The target is the type I-E CRISPR-associated protein Cse2/CasB from Actinomycetes.

Target sequence: MSDHPSLNPADQPSDAPSQQMLVDRAFVATIMKRCIDDRGARAALRSGLGKTLDRVPRMHTIVAPLLPDWTMGKPDVQRAYYTVASVIALLPSDQIQDTQEHFGPEGSNTGRYGQSLGRTLAEAVTSGTRKGIRESAAETRINLLTKQSVEGLHRHLPSTLRQLQGAGVPVDYARLIKDLRNWRRYRGDISRYWLQDFYRARFKADLEAAQQAGSEANAAPQT

Starting nanobody, numbered sequentially along the chain: EVQLVESGGGLVQPGGSLTLSCAASGFTYGPDFMAWYRQAPGKKRELVAGIDFRGKAQYMDSVKGRFTISRDNAKNSVYLQMNSLRAEDTAVYYCATSDDLIPDVVLTEEGMNLWGQGTLVTVSS

Predicted structure:
Amino acid sequence: MSDHPSLNPADQPSDAPSQQMLVDRAFVATIMKRCIDDRGARAALRSGLGKTLDRVPRMHTIVAPLLPDWTMGKPDVQRAYYTVASVIALLPSDQIQDTQEHFGPEGSNTGRYGQSLGRTLAEAVTSGTRKGIRESAAETRINLLTKQSVEGLHRHLPSTLRQLQGAGVPVDYARLIKDLRNWRRYRGDISRYWLQDFYRARFKADLEAAQQAGSEANAAPQT
Amino acid sequence: EVQLVESGGGLVQPGGSLTLSCAASGFTYGPDFMAWYRQAPGKKRELVAGIDFRGKAQYMDSVKGRFTISRDNAKNSVYLQMNSLRAEDTAVYYCATSDDLIPDVVLTEEGMNLWGQGTLVTVSS
Repeated sequence: MSDHPSLNPADQPSDAPSQQMLVDRAFVATIMKRCIDDRGARAALRSGLGKTLDRVPRMHTIVAPLLPDWTMGKPDVQRAYYTVASVIALLPSDQIQDTQEHFGPEGSNTGRYGQSLGRTLAEAVTSGTRKGIRESAAETRINLLTKQSVEGLHRHLPSTLRQLQGAGVPVDYARLIKDLRNWRRYRGDISRYWLQDFYRARFKADLEAAQQAGSEANAAPQT
Repeated sequence: EVQLVESGGGLVQPGGSLTLSCAASGFTYGPDFMAWYRQAPGKKRELVAGIDFRGKAQYMDSVKGRFTISRDNAKNSVYLQMNSLRAEDTAVYYCATSDDLIPDVVLTEEGMNLWGQGTLVTVSS
């Protein structure tokens, strides 16, 4: 079976990550480490929140060396990395560590990009006693985002990430990079995926809550 | 669990035809991009044809006009119809999928997330 070299991840069994996914996860991990280790770097990254590439002079020394070579000359693709770096820099250090535990480069989501922002917003909705985002607010947010042009999407992401930060739900930033770099060309399809992920996750959460309520009622003492 | 299962390989004479099939299972929405790669003995694996979920196909130059890639989104399956086969088409053919759609990613093997086991095509008299 010499046709399947063990050293090439693209030749691995069906759950192996792509090389591009490994690059994206490594980018995210590097940014997170810089934000934990270097307050000046974190401030520089944060200075670019919501801005276009021509308005982020402090970010280039950190982000530009980390850009994949194939992204040169592709500003929409490059901007996905800059925006994600800036929104990671919003997170407090304890949330950065929590996100690393869920979605790090060696993390539990091996083999594929992780969950979409639509699913993440659905998971951020208040559930039982866990405080989160009101369901109507999360629904308004996902519908707002999915109607955006590339420019509008980047502009609304910082406030969206602040809502998610407040709810304490970790984001898969490698998946966010992938969705952002594909948005201009595939907005209709990606927005449909985000909406479907949101509503399917909400339906499942509502079903589980109803089942849990039924189980607790059945376990209650009877006269 | 997502899986790719390939079929349709075999021995065929030059000038003959063969259809390769790949069934993808376990996808919620189906894969965004599906492709056939091939690896001839002693050569690097190369993209043969790819197709996105909208049905837009891309081909390597040496197979244009002879090979046709198609997909059935209801079955999450991709097919490679190979006509006018030549000895140089002899290779192990792999089905692959990607979660990305941008050409600079999906037109490279490094951008593929999931690979089948391969099916051998031999073109010989």

All structures and binding outcomes here come from computation, and none has been measured.

In the starting design, which is the first reference for comparison, Asp104 of CDR3 rests against the target's Trp70 and Lys74 and forms a salt bridge with that lysine. What does tryptophan in place of Asp104 do to the predicted strength of the complex?

It weakens the modelled complex, and the variant cannot be placed reliably on the target. Losing the charge pair is a likely cost, and the bulky ring may also fit poorly.

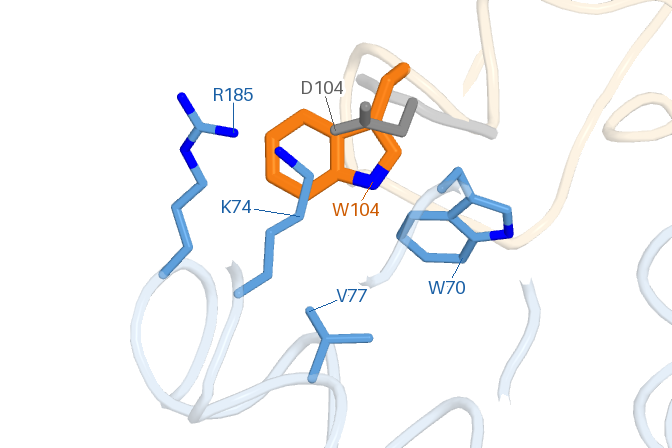
Tryptophan (orange) in place of Asp104 (gray), overlaid on the reference pose, with target residues Trp70, Lys74, Val77 and Arg185 in blue. Each close-up shows one of several predicted models, with close polar atoms joined by dashes; the text follows the consensus of the predictions, so the two can differ.

Leu101 of CDR3 lies against the target's Tyr186. Is it true, as a colleague thinks, that tyrosine in place of Leu101 gives poorer predicted binding?

Yes, the prediction agrees. No dependable binding geometry emerges, but a longer, rigid side chain with a polar tip may not fit where leucine does.

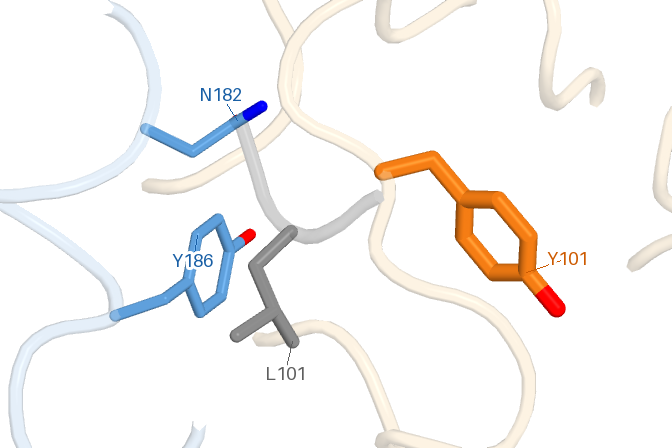
Tyrosine in place of Leu101, with the target's Asn182 and Tyr186.

The binder's Asn113, also in CDR3, touches the target's Ser18. With threonine in place of Asn113, is modelled binding tightened or loosened?

Loosened, by the look of the model, which leaves the new contacts uncertain. Threonine branches close to the backbone and lacks the amide, so being polar may not be enough here.

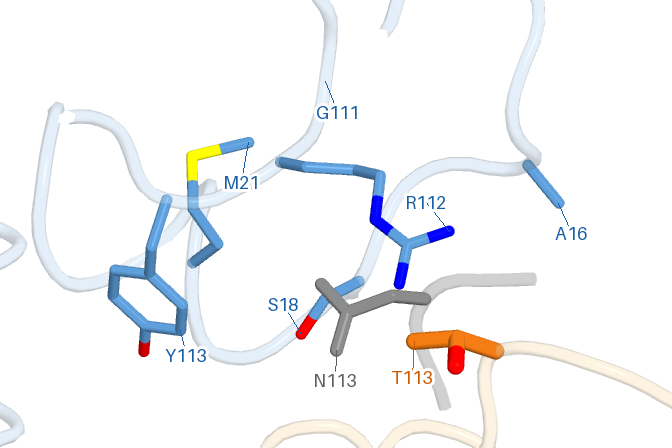
Threonine in place of Asn113, with target residues including Ala16, Ser18 and Gly111.

In CDR1, Tyr29 makes a hydrogen bond to the target's Asp197. Is proline in place of Tyr29 expected to increase affinity?

No, a decrease is expected, and the binder's position becomes unclear. Proline cannot donate a hydrogen bond to the aspartate, and its ring may also distort the loop.

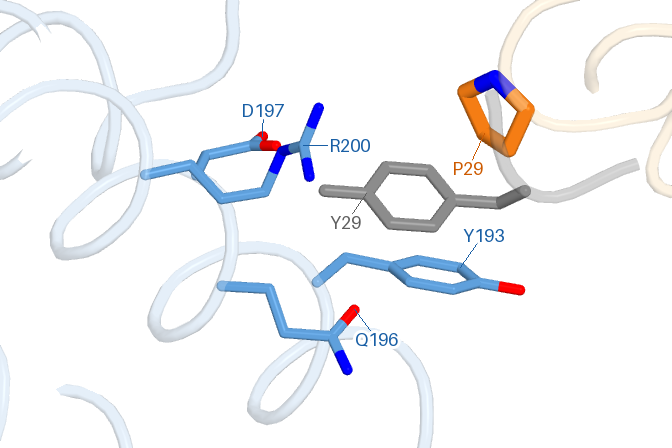
Proline in place of Tyr29, with the target's Tyr193, Gln196, Asp197 and Arg200.

Leu114, at the end of CDR3, sits against the target's Ser14. Does predicted binding get worse or better with phenylalanine in place of Leu114?

Worse, most likely. This trial yields no trustworthy structure of the complex, though a flat, larger ring could be harder to accommodate than leucine.

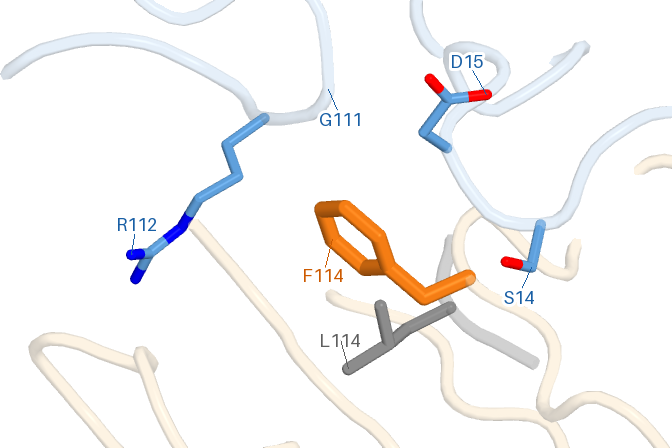
Phenylalanine in place of Leu114, with the target's Ser14, Asp15, Gly111 and Arg112.

At the same contact with the target's Ser14, is asparagine in place of Leu114 predicted to improve on the reference?

No, it is a predicted step backward, with no well-defined placement. Asparagine is close to leucine in size but polar. Taken with the phenylalanine trial, this suggests that both shape and hydrophobic character matter here.

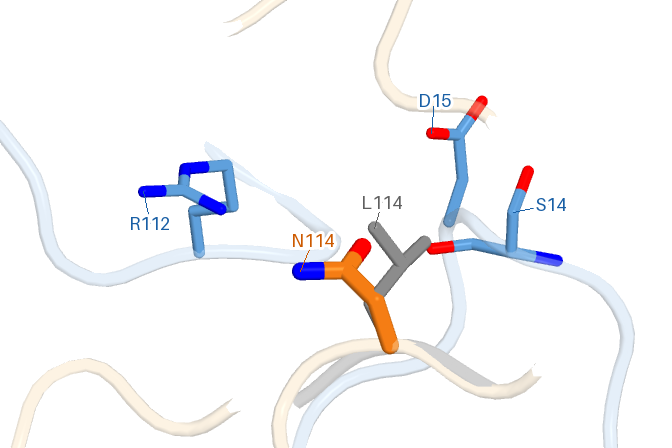
Asparagine in place of Leu114, overlaid on the reference pose, with the target's Ser14, Asp15 and Arg112.

Asp100 of CDR3 meets three target residues: it leans on Lys178, forms a salt bridge with Arg181 and hydrogen-bonds to Asn182. What does proline in place of Asp100 do to the computed strength of the complex?

It weakens it in the model, and how the variant would sit is unresolved. Proline offers this basic patch no negative charge and restricts the backbone, either of which could account for the loss.

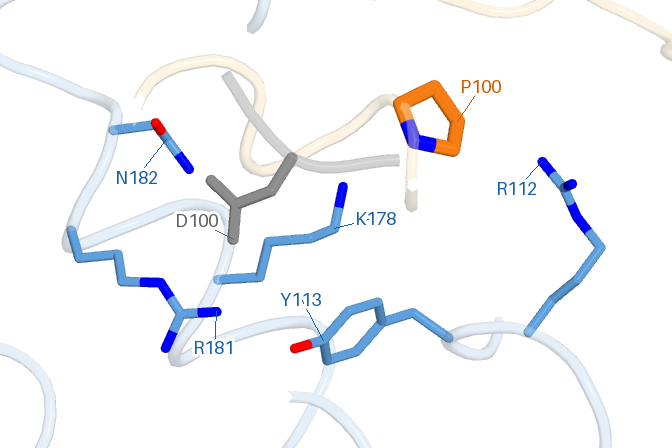
Proline in place of Asp100, overlaid on the reference pose, with target residues including Lys178, Arg181 and Asn182.

The binder's Gly111, in CDR3, only grazes the target's Ser18. Would a colleague be justified in expecting poorer binding with serine in place of Gly111?

Yes, poorer binding is predicted, so the starting design remains the reference. There are no reliable contacts to explain this, although the loop may need glycine's small size or backbone freedom.

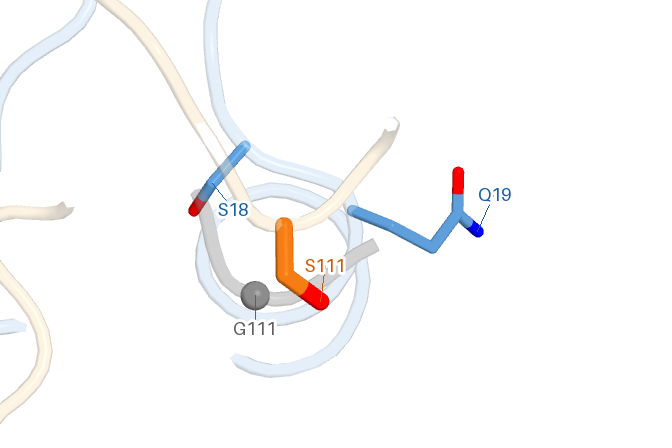
Serine in place of the binder's Gly111, with the target's Ser18 and Gln19.

Back in CDR1, the reference still has Tyr29 hydrogen-bonded to the target's Asp197. With arginine in place of Tyr29, is predicted binding tightened or loosened?

Tightened, it appears, and this variant becomes the reference. Arg29 forms a salt bridge with Asp197 and lies against the target's Tyr193. These gains seem to outweigh its closeness to the target's Arg175, which is also positive. The contrast with proline suggests that this position benefits from a side chain able to reach and pair with the aspartate.

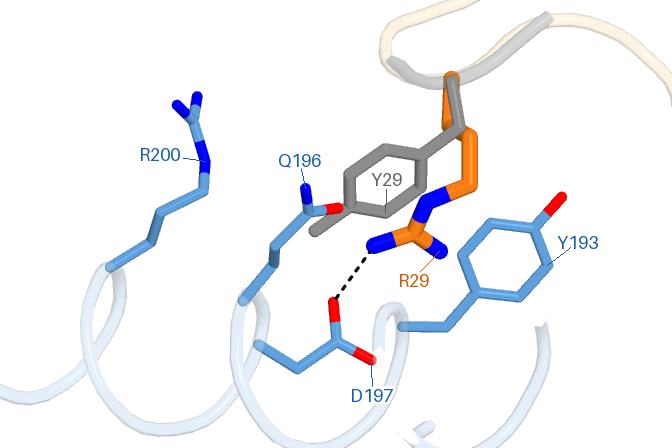
Arginine in place of Tyr29, with the target's Tyr193, Gln196, Asp197 and Arg200.

The binder's Asp100 still engages the target's Lys178, Arg181 and Asn182. Is glutamate in place of Asp100 expected to increase affinity?

No, affinity is expected to fall. Glu100 keeps the salt bridge to Arg181 and the hydrogen bond to Asn182, but loses the packing against Lys178, and the binder shifts. Its Ile102 gains contact with Arg181 while giving up a backbone hydrogen bond to Asn182. The extra methylene probably displaces the loop, so length seems to matter as well as charge.

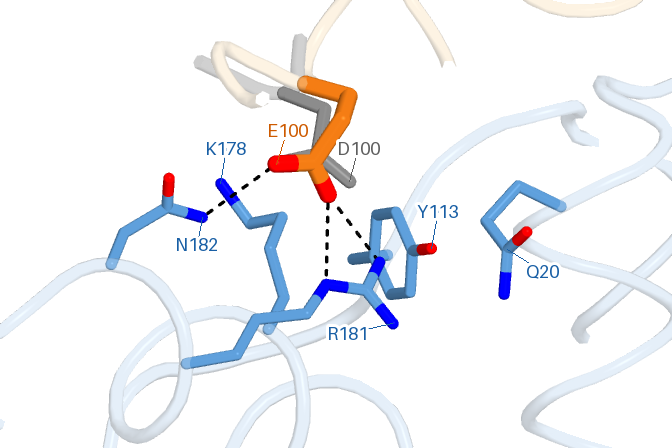
Glutamate in place of Asp100, with target residues including Lys178, Arg181 and Asn182.

Gln58 of CDR2 has no consistent contact with the target. Does modelled binding get worse or better with tyrosine in place of Gln58?

Better, most likely, and Tyr58 joins Arg29 in the reference. The tyrosine makes no persistent contact in this trial either, so the interface does not explain the gain.

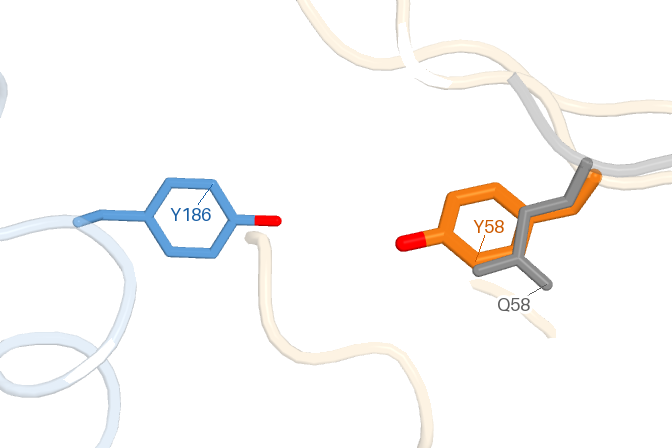
Tyrosine in place of Gln58, with the target's Tyr186.

In this reference, the binder's Asn113 touches the target's Ser18 and Gly111 and hydrogen-bonds to that glycine's backbone. Is aspartate in place of Asn113 predicted to be an improvement?

No, it is a large predicted step backward, and the model finds no convincing arrangement of the pair. Aspartate has nearly the same shape, but adds a charge and cannot donate a side-chain hydrogen bond. Since threonine also fares worse, the amide's reach and donor group are probably what this site favors.

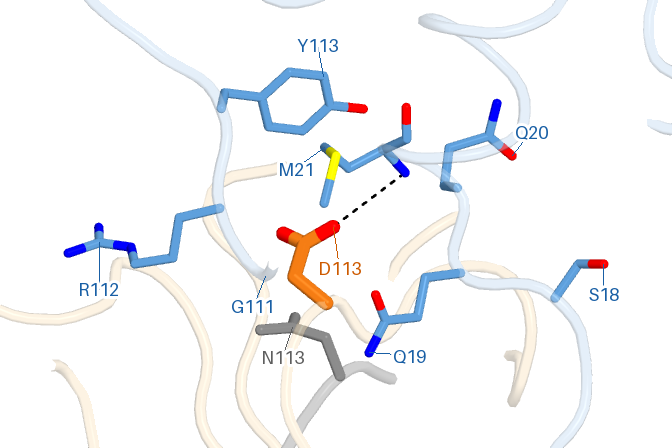
Aspartate in place of Asn113, with target residues including Ser18, Gly111 and Arg112.

Phe53 of CDR2 presses against the target's Asp189. What does isoleucine in place of Phe53 do to the predicted strength of the complex?

It strengthens the modelled complex, and the mutation is carried forward. Ile53 keeps the contact with Asp189. Elsewhere, the binder's Asp32 now packs against the target's Tyr193, and its Trp115 gains a backbone-to-backbone hydrogen bond with the target's Ser14. The smaller side chain may let the binder settle more closely.

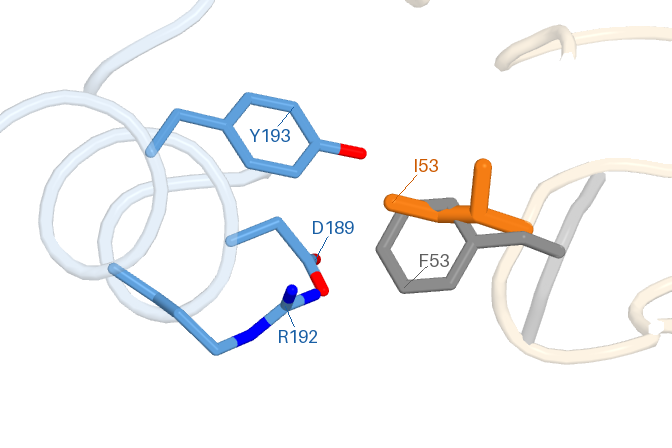
Isoleucine in place of Phe53, with the target's Asp189, Arg192 and Tyr193.

Glu110 of CDR3 rests on the target's Gln19, and its backbone hydrogen-bonds to the backbones of Gln19 and Gln20. Is it true, as a colleague suspects, that asparagine in place of Glu110 lowers predicted affinity?

No, stronger binding is predicted, and the mutation is kept. Asn110 makes the same contacts, so they do not explain the difference. A shorter, neutral side chain may simply be easier to accommodate beside this backbone pairing.

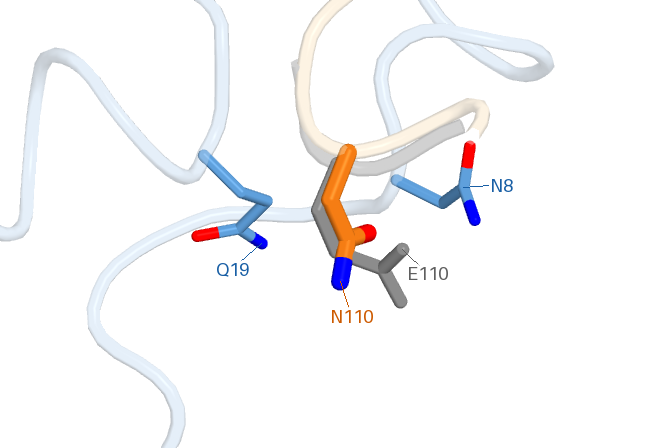
Asparagine in place of Glu110, with the target's Asn8 and Gln19.

The best design of the series carries Arg29, Ile53, Tyr58 and Asn110. It ranks far above the starting design in predicted binding, and its interface is modelled with confidence.

Its sequence: EVQLVESGGGLVQPGGSLTLSCAASGFTRGPDFMAWYRQAPGKKRELVAGIDIRGKAYYMDSVKGRFTISRDNAKNSVYLQMNSLRAEDTAVYYCATSDDLIPDVVLTENGMNLWGQGTLVTVSS

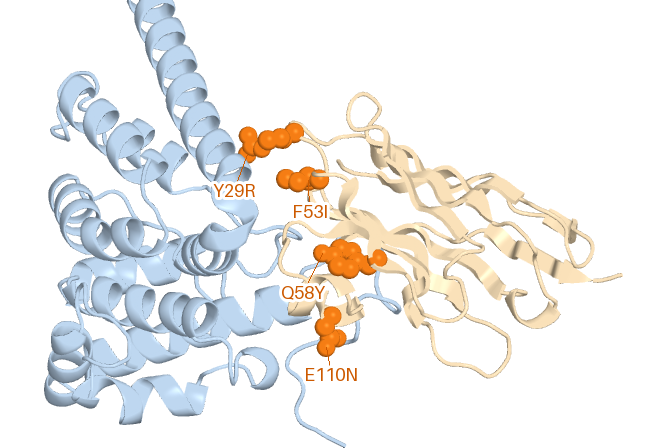
The whole final complex, with the target in pale blue, the binder in pale orange and the side chains that differ from the start as orange spheres.

Against this target, the predictions favor an interface carried mainly by CDR3. A short acidic side chain at binder position 100 suits the target's Lys178, Arg181 and Asn182, and an aspartate at 104 pairs with its Lys74. Around them, the binder's Leu101 covers the target's Tyr186, while Ile102 and Val105, neither varied here, meet its Trp70. Further along the binder loop, the preferences are asparagine at 110 with its backbone pairing intact, glycine at 111, an amide at 113 and leucine at 114.

In the other loops, the predictions favor a long, positive side chain at 29 to reach the target's Asp197, and isoleucine over phenylalanine at 53. Next to it, the binder's Arg54 forms a salt bridge with the target's Asp189. Tyrosine is preferred at 58 and hydrogen-bonds to the target's Arg185 in the final model, although that bond is not evident when the mutation first appears.

The changes to avoid, by these predictions, are proline at 29 or 100, larger aromatic rings at 101, 104 or 114, serine at 111 and asparagine at 114. Even conservative replacements are disfavored where geometry seems exacting: glutamate at 100, threonine at 113 and, above all, aspartate at 113.